# A nanobody against an MmcQ/YjbR family protein

The target is an MmcQ/YjbR family DNA-binding protein from Actinomycetota.

Target sequence: MSSDDDVRRLALALPETEERTAYGTPAFYVGKKMFARFHDQPGVLVCWRADLGEREALLQGEPEAFFTTPHYDGHPSVLVRLEAVSTARLGEVLQEAWRARATKRILRDADADADADTDTDTD

Starting nanobody (VHH) sequence: QLQLVESGGGLVQAGGSMRLSCAASGSYRVRRDGWHRQAPGKQRELVAAIFLKVPTYDDSVKGRFTISRDNTKNTVYLQMNSLKVEDTAVYYCARVVYAGGGRYEYWGQGTQVTVSS

Backbone model:
Amino acid sequence: MSSDDDVRRLALALPETEERTAYGTPAFYVGKKMFARFHDQPGVLVCWRADLGEREALLQGEPEAFFTTPHYDGHPSVLVRLEAVSTARLGEVLQEAWRARATKRILRDADADADADTDTDTD
Amino acid sequence: QLQLVESGGGLVQAGGSMRLSCAASGSYRVRRDGWHRQAPGKQRELVAAIFLKVPTYDDSVKGRFTISRDNTKNTVYLQMNSLKVEDTAVYYCARVVYAGGGRYEYWGQGTQVTVSS
């Protein structure tokens, strides 16, 4: 079971990600591109997918957790029922949305930071 | 090319602790590393994952298991505390990479964890 607070914690931990308001609801951007936002329906999150094929695989394979409406026809996104996903699954969904929308520079910078040999902030 | 080798599994009594390691060879990139497990007669399930610096956990292991990463050794760990008989499974490490516009998953061979009462 996941909550709005889980979404914020998981999304805002991703590199170069910030929360903004879009049409009266919170949305998450990597650089200039939205990759997720809260839907007007409580407990529902809109998440980008890399392509329509990935979208269809989720809709068919996990229909209790992932759905869509006619408004989103042709859009590479899924709607997520937060109460139907674990926080581990939510993290996976958000990370893939972020990855799909991040620029090559952002991905490269994140990769370089993760590869650093020296970590003076851990213990 | 990319190889993942798990180690650290074995037999442990309930309430005990165990640490799994997943040594990776090959390139390290912006990747998602994870631990999955499969108990007899059950579907494989995601247990824990780490993306860059952010860990996530299945509810069944939250507070008991910790995923971590040592970048200098290209190794991912799963520290398992307060083990239960229900944690008995083959544990697999996995890595998701993105290349040539594709998404690729790589899996290790698995290591058996057996928790006895």

The site is mostly helical. One target helix supplies A88, G91, E92, Q95, E96, W98 and R99. It is flanked by a nonpolar patch of L10, A13, L14 and P15, and by an acidic C-terminal stretch that includes D111, D113 and D117. Numbering is sequential along each chain and follows no antibody scheme.

Each mutant carries replacements in the binder and is compared with the current lead, initially the starting design. All structures and outcomes here are computed predictions, plausible but untested by experiment.

## CDR3 and the charged side of the helix

V30→D/Y98→R leaves predicted affinity about the same. Binder D30 keeps the backbone hydrogen bond to target D111 and gains a salt bridge to target R99. In CDR3, R98 trades tyrosine's hydrogen bond to target E96 for salt bridges to E54 and E96, but lies near the like charge of R99. Binder R103 also loses its bridge to E96, so gains and costs may cancel. Neither replacement is kept.

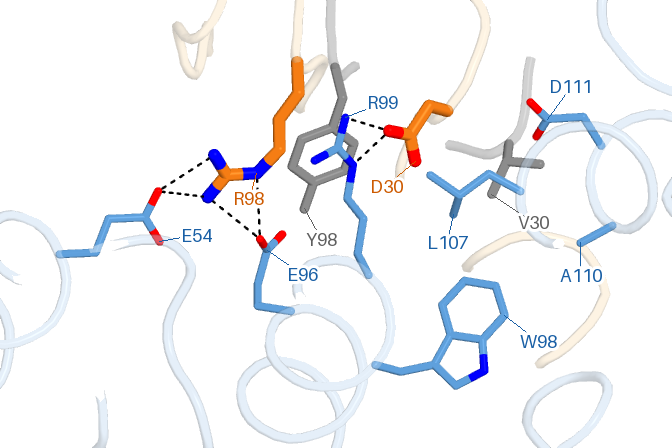
V30→D/Y98→R near target E54, E96, R99 and D111, with old side chains gray, new ones orange and target residues blue. Here and below, any dashes link polar atoms that lie close in one sampled model; only those that persist from model to model count as bonds in the text.

Y98→F/R103→G is a far poorer predicted binder, and the model cannot place it reliably. Phenylalanine lacks the hydroxyl with which tyrosine can bond to target E96, while glycine cannot reproduce the arginine's salt bridges to target E92 and E96. CDR3 probably needs some hold on this acidic pair, although the two losses cannot be separated.

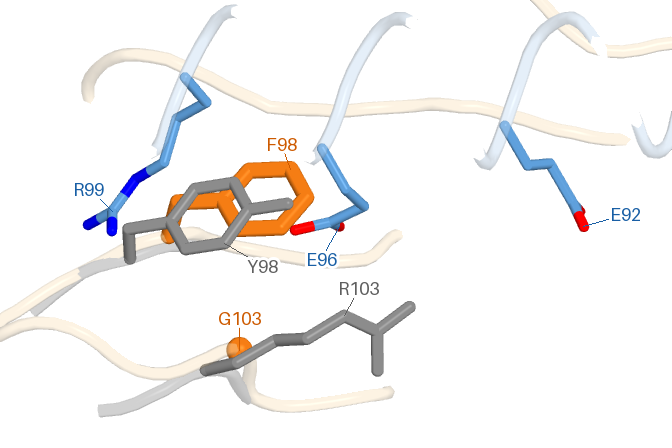
Y98→F/R103→G beside target E92, E96 and R99.

## CDR1 and CDR2 across the site

With F51→R/T56→F, predicted affinity decreases sharply and no dependable pose emerges. In the lead's CDR2, F51 rests against target L14, Q95 and W98, and T56 touches target A88. Burying a charge in the largely nonpolar surroundings of F51 is likely to be costly, but this pair alone cannot show what either replacement does.

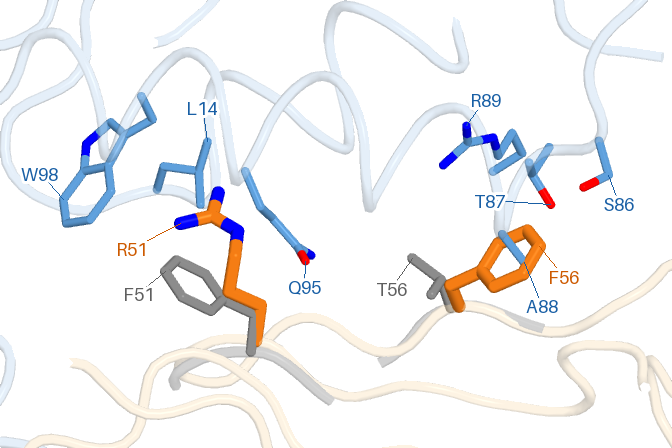
F51→R/T56→F laid onto the lead's pose, near target L14, A88, Q95 and W98.

The modelled interface deteriorates greatly with V30→Y/D58→I, leaving the binder's position uncertain. Binder V30 lies against target D111, where a much larger ring may not fit. Binder D58 only grazes target S86 and A88, though isoleucine there could disturb CDR2 itself.

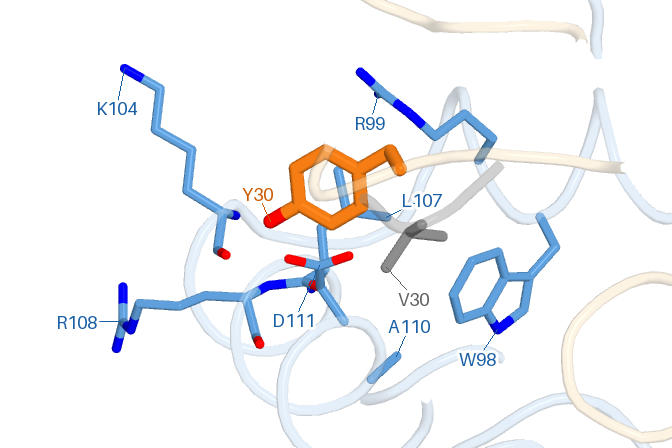
V30→Y superimposed on the lead's pose, near target R99, L107 and D111.

V30→R/Y57→M makes little difference to predicted affinity. Binder R30 reaches target L107 and forms a salt bridge with D111, a benefit perhaps offset by the nearby positive charge of target R99. Binder M57 keeps the hydrogen bond to target T87, which uses the binder's backbone and so needs no tyrosine. The starting design remains the lead.

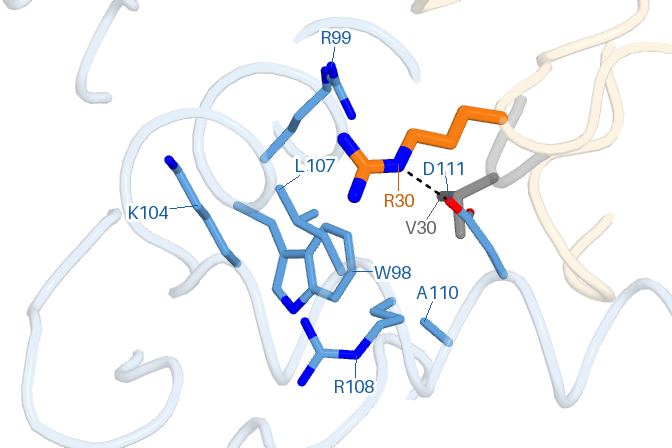
V30→R among target R99, L107 and D111.

R29→W/R32→Y gives a much poorer predicted binder, with no trustworthy placement. In the lead's CDR1, R29 touches target D111, while R32 forms a salt bridge to target E92 and a hydrogen bond to Q95. The aromatic replacements remove two positive charges facing acidic residues, which probably spoils the electrostatic match.

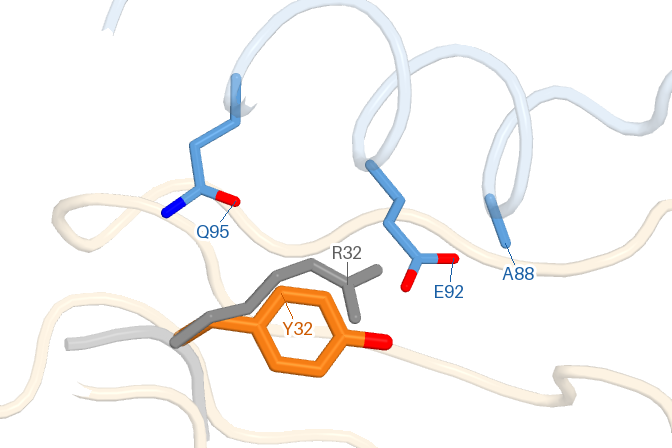
R32→Y facing target A88, E92 and Q95.

Predicted affinity decreases for R32→E/T56→L, and the pose is again unreliable. Glutamate at binder position 32 would face target E92, plausibly turning attraction into repulsion. Any effect of leucine, which replaces the threonine beside target A88, cannot be separated from this charge reversal.

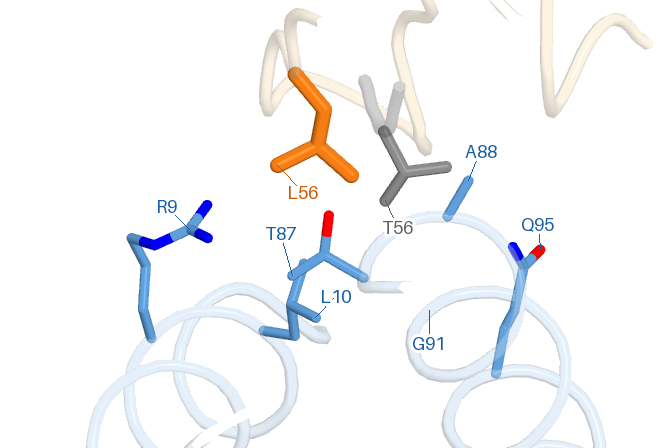
T56→L near target L10, A88, G91 and Q95.

## The face of the central helix

T56→I/Y98→W is a better predicted binder and becomes the current lead. Where threonine touches only target A88, binder I56 extends to G91 and E92. Glycine has no side chain, so G91 leaves room on the helix for a nonpolar group. Binder W98 gives up the hydrogen bond to target E96 and lies against both E96 and R99. Broader packing may outweigh the lost hydrogen bonds, including those from binder Y57 to target T87 and binder D59 to target M1. The credit belongs to the pair, and both replacements are carried forward.

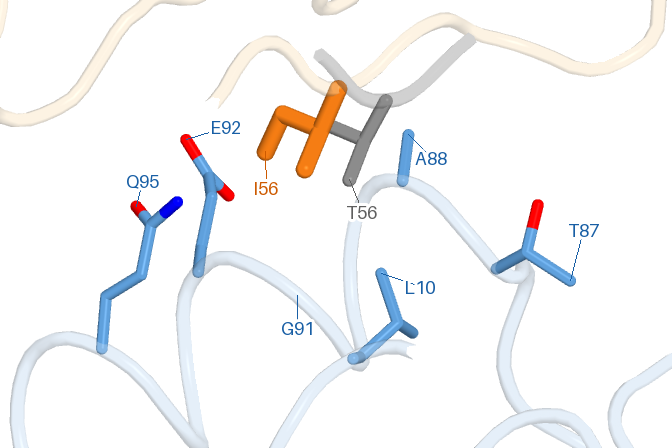
T56→I beside target A88, G91 and E92.

V30→T/R32→A causes a large decrease in predicted affinity. Binder T30 hydrogen-bonds to target D111 but lacks valine's packing against L107 and D111. In the current lead, R32 bridges to both target E92 and E96, whereas alanine makes no lasting contact. The pose shifts, and binder F51 and L52 lose touch with target W98. Together with the earlier replacements at position 32, this suggests that arginine helps set the binder's orientation.

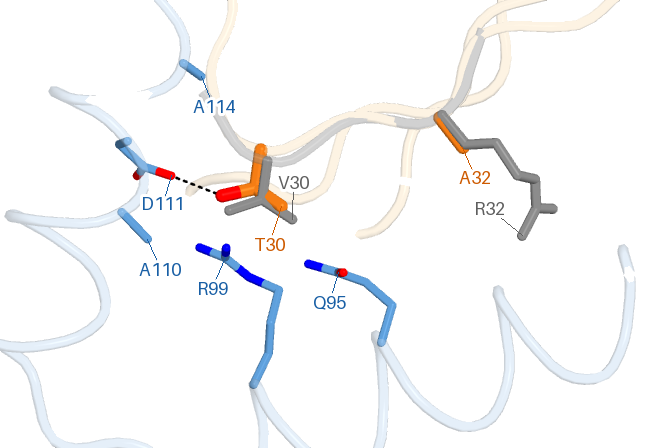
V30→T/R32→A near target Q95, R99 and D111, with the old binder laid onto the new pose.

## CDR2 and its neighbouring loops

For F51→V/Y57→E, the modelled interface deteriorates severely and no convincing pose remains. Valine is probably too short to span target L14, Q95 and W98 as the binder's phenylalanine does. Binder Y57 only brushes target T87 and A88 in this lead, so its contacts say little about the effect of glutamate.

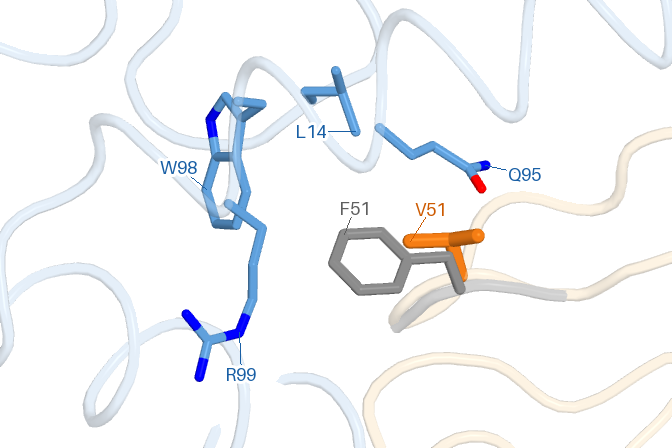
F51→V laid onto the lead's pose, beside target L14, Q95 and W98.

R31→G/K53→L is a far poorer predicted binder whose placement is unresolved. Leucine cannot make the salt bridge and hydrogen bond that join binder K53 to target D113. Binder R31 has only marginal contact with target D115, but glycine may loosen CDR1. Both replacements also remove positive charge near the target's acidic tail.

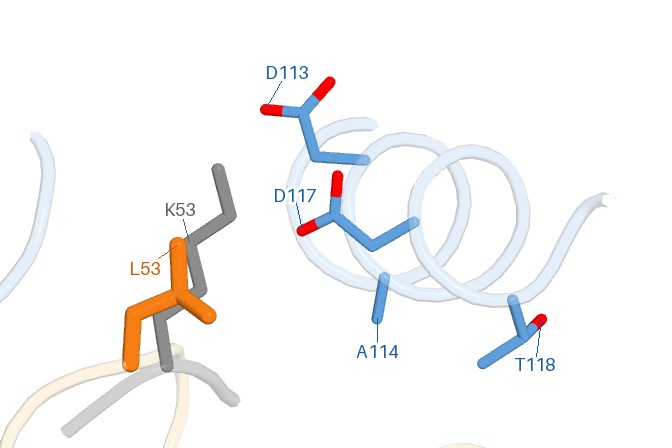
K53→L near target D113, A114 and D117.

With V30→D/I56→F, predicted affinity increases greatly, and this mutant becomes the current lead. Binder F56 still covers target A88 and G91, and its ring now reaches L10 and Q95. Next to it, the backbone of binder Y57 hydrogen-bonds to target T87 and A88. Binder D30 exchanges valine's contacts with target L107 and D111 for a salt bridge to R99. The gain comes even though binder K53 loses its bridge to target D113.

Both residues have appeared before with other partners. D30 brings no net gain alongside R98, and F56 fares badly alongside R51, which now looks the likelier cause of that decline.

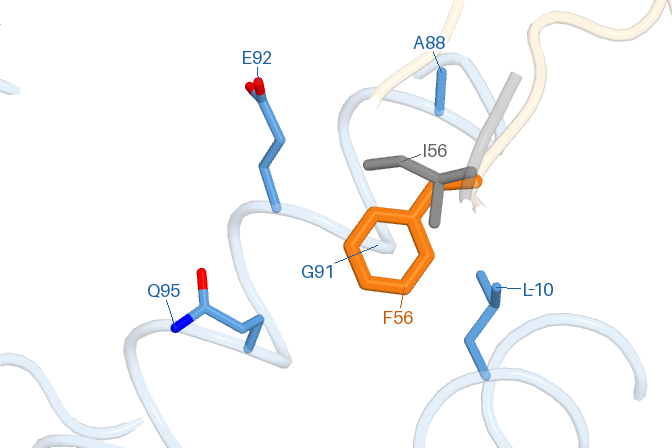
I56→F among target L10, A88, G91 and Q95.

Predicted affinity decreases steeply with D58→T/W98→M, for which the model finds no reliable arrangement. A flexible methionine may be unable to replace the broad ring that binder W98 lays against target E96 and R99. Binder D58 hardly meets the target, yet both mutants that replace it fare badly, so a structural role remains possible.

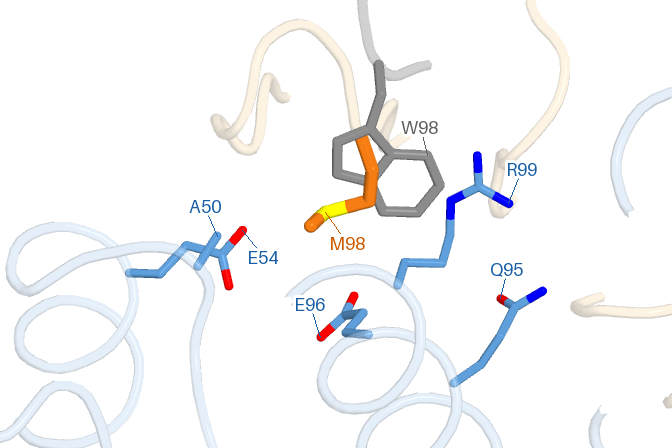
Binder W98→M near target E54, E96 and R99.

F51→Q/Y57→S is a much poorer predicted binder, also without a settled pose. Glutamine puts a polar amide where binder F51 meets target L14 and W98, probably weakening nonpolar packing. Serine could in principle keep the backbone bonds to target T87 and A88, though it may support the local conformation less well.

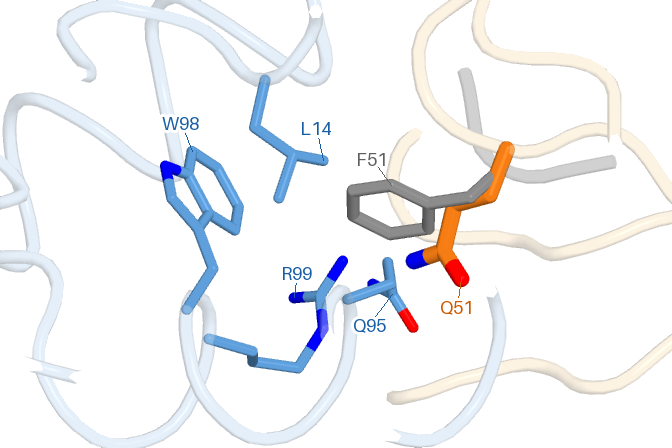
F51→Q beside target L14, Q95 and W98.

The modelled interface deteriorates sharply with R29→Y/F56→R, and the binder cannot be placed with confidence. Binder R29 only skims target D111 in this lead, whereas F56 covers target L10, A88, G91 and Q95. Exchanging that ring for a charged side chain on a mostly nonpolar surface is the more likely cause.

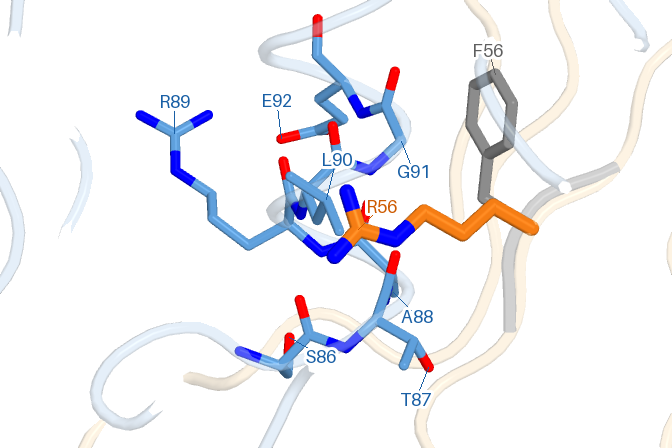
F56→R superimposed on the lead's pose, near target A88, R89, G91 and E92.

F51→M/Y57→F brings a large decrease in predicted affinity. Binder M51 retains contact with target Q95 but loses L14 and W98, while F57 keeps the backbone bond to target T87 and loses the one to A88. Methionine is nonpolar, so the lost packing suggests that position 51 also depends on the shape of a flat ring.

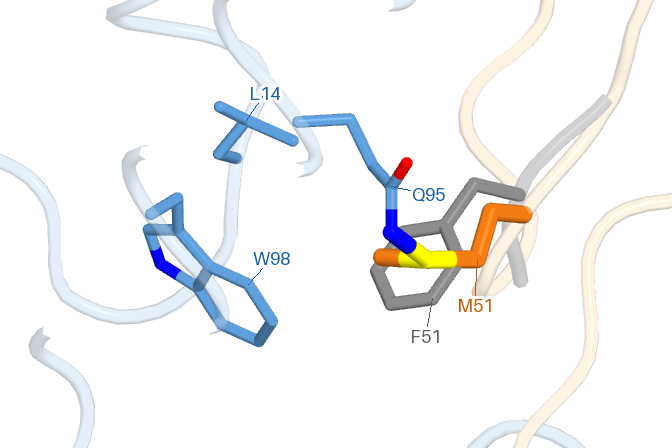
F51→M facing target L14, Q95 and W98.

A49→S/Y57→L leaves predicted affinity essentially unchanged and is not carried forward. Binder S49 gains a hydrogen bond to target E92, which alanine scarcely reaches. Binder L57, like F57, keeps only the backbone bond to target T87. Unless serine is compensating, losing the bond to target A88 costs little, which points to M51 as the main liability in the preceding mutant.

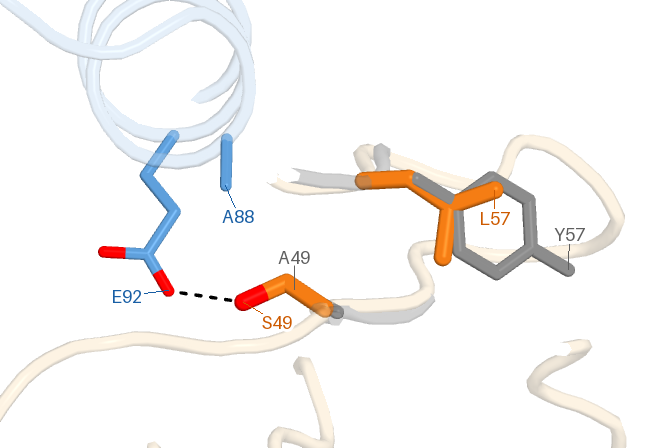
A49→S/Y57→L beside target A88 and E92.

F56→I/E105→Q is a poorer predicted binder. Binder I56 touches target A88, G91 and Q95 but falls short of L10. Elsewhere, binder F51 loses target L14, and the hydrogen bonds to target Q95 and T87 from binder R32 and Y57 disappear. Binder position 105 makes no stable target contact with either side chain, so the decline probably reflects the missing ring at 56.

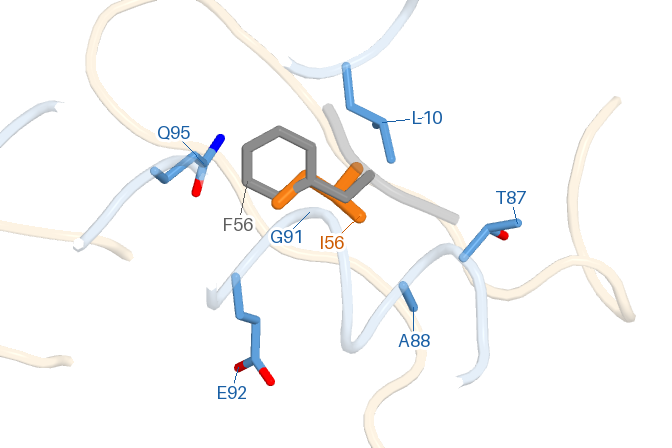
F56→I near target L10, A88, G91 and Q95.

## The whole interface

The best design overall is V30→D/T56→F/Y98→W relative to the start. It is a far better predicted binder than the starting nanobody, and its interface is modelled with confidence.

Final sequence: QLQLVESGGGLVQAGGSMRLSCAASGSYRDRRDGWHRQAPGKQRELVAAIFLKVPFYDDSVKGRFTISRDNTKNTVYLQMNSLKVEDTAVYYCARVVWAGGGRYEYWGQGTQVTVSS

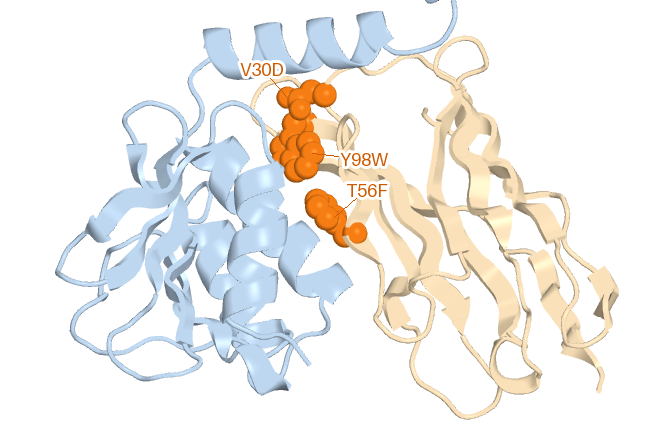
The final complex, with the target pale blue, the binder pale orange and the side chains of V30→D/T56→F/Y98→W as orange spheres.

The predictions favor two aromatic anchors in CDR2: F51 against target L14, Q95 and W98, and F56 over target A88 and G91, reaching L10. They also favor arginine at binder position 32, paired with target E92 and E96. Around this core, binder W98 covers target E96 and R99, while binder D30, K53 and R103 form salt bridges to target R99, D117 and E96, respectively. Because replacements come in pairs, these individual roles are inferences.

Binder position 57 works through its backbone and appears to tolerate methionine or leucine, and position 30 accommodates valine, aspartate or arginine. The predictions argue against small, flexible or polar side chains at 51, a positive charge at 56, and removal of the basic residues that face the target's acidic helix and tail.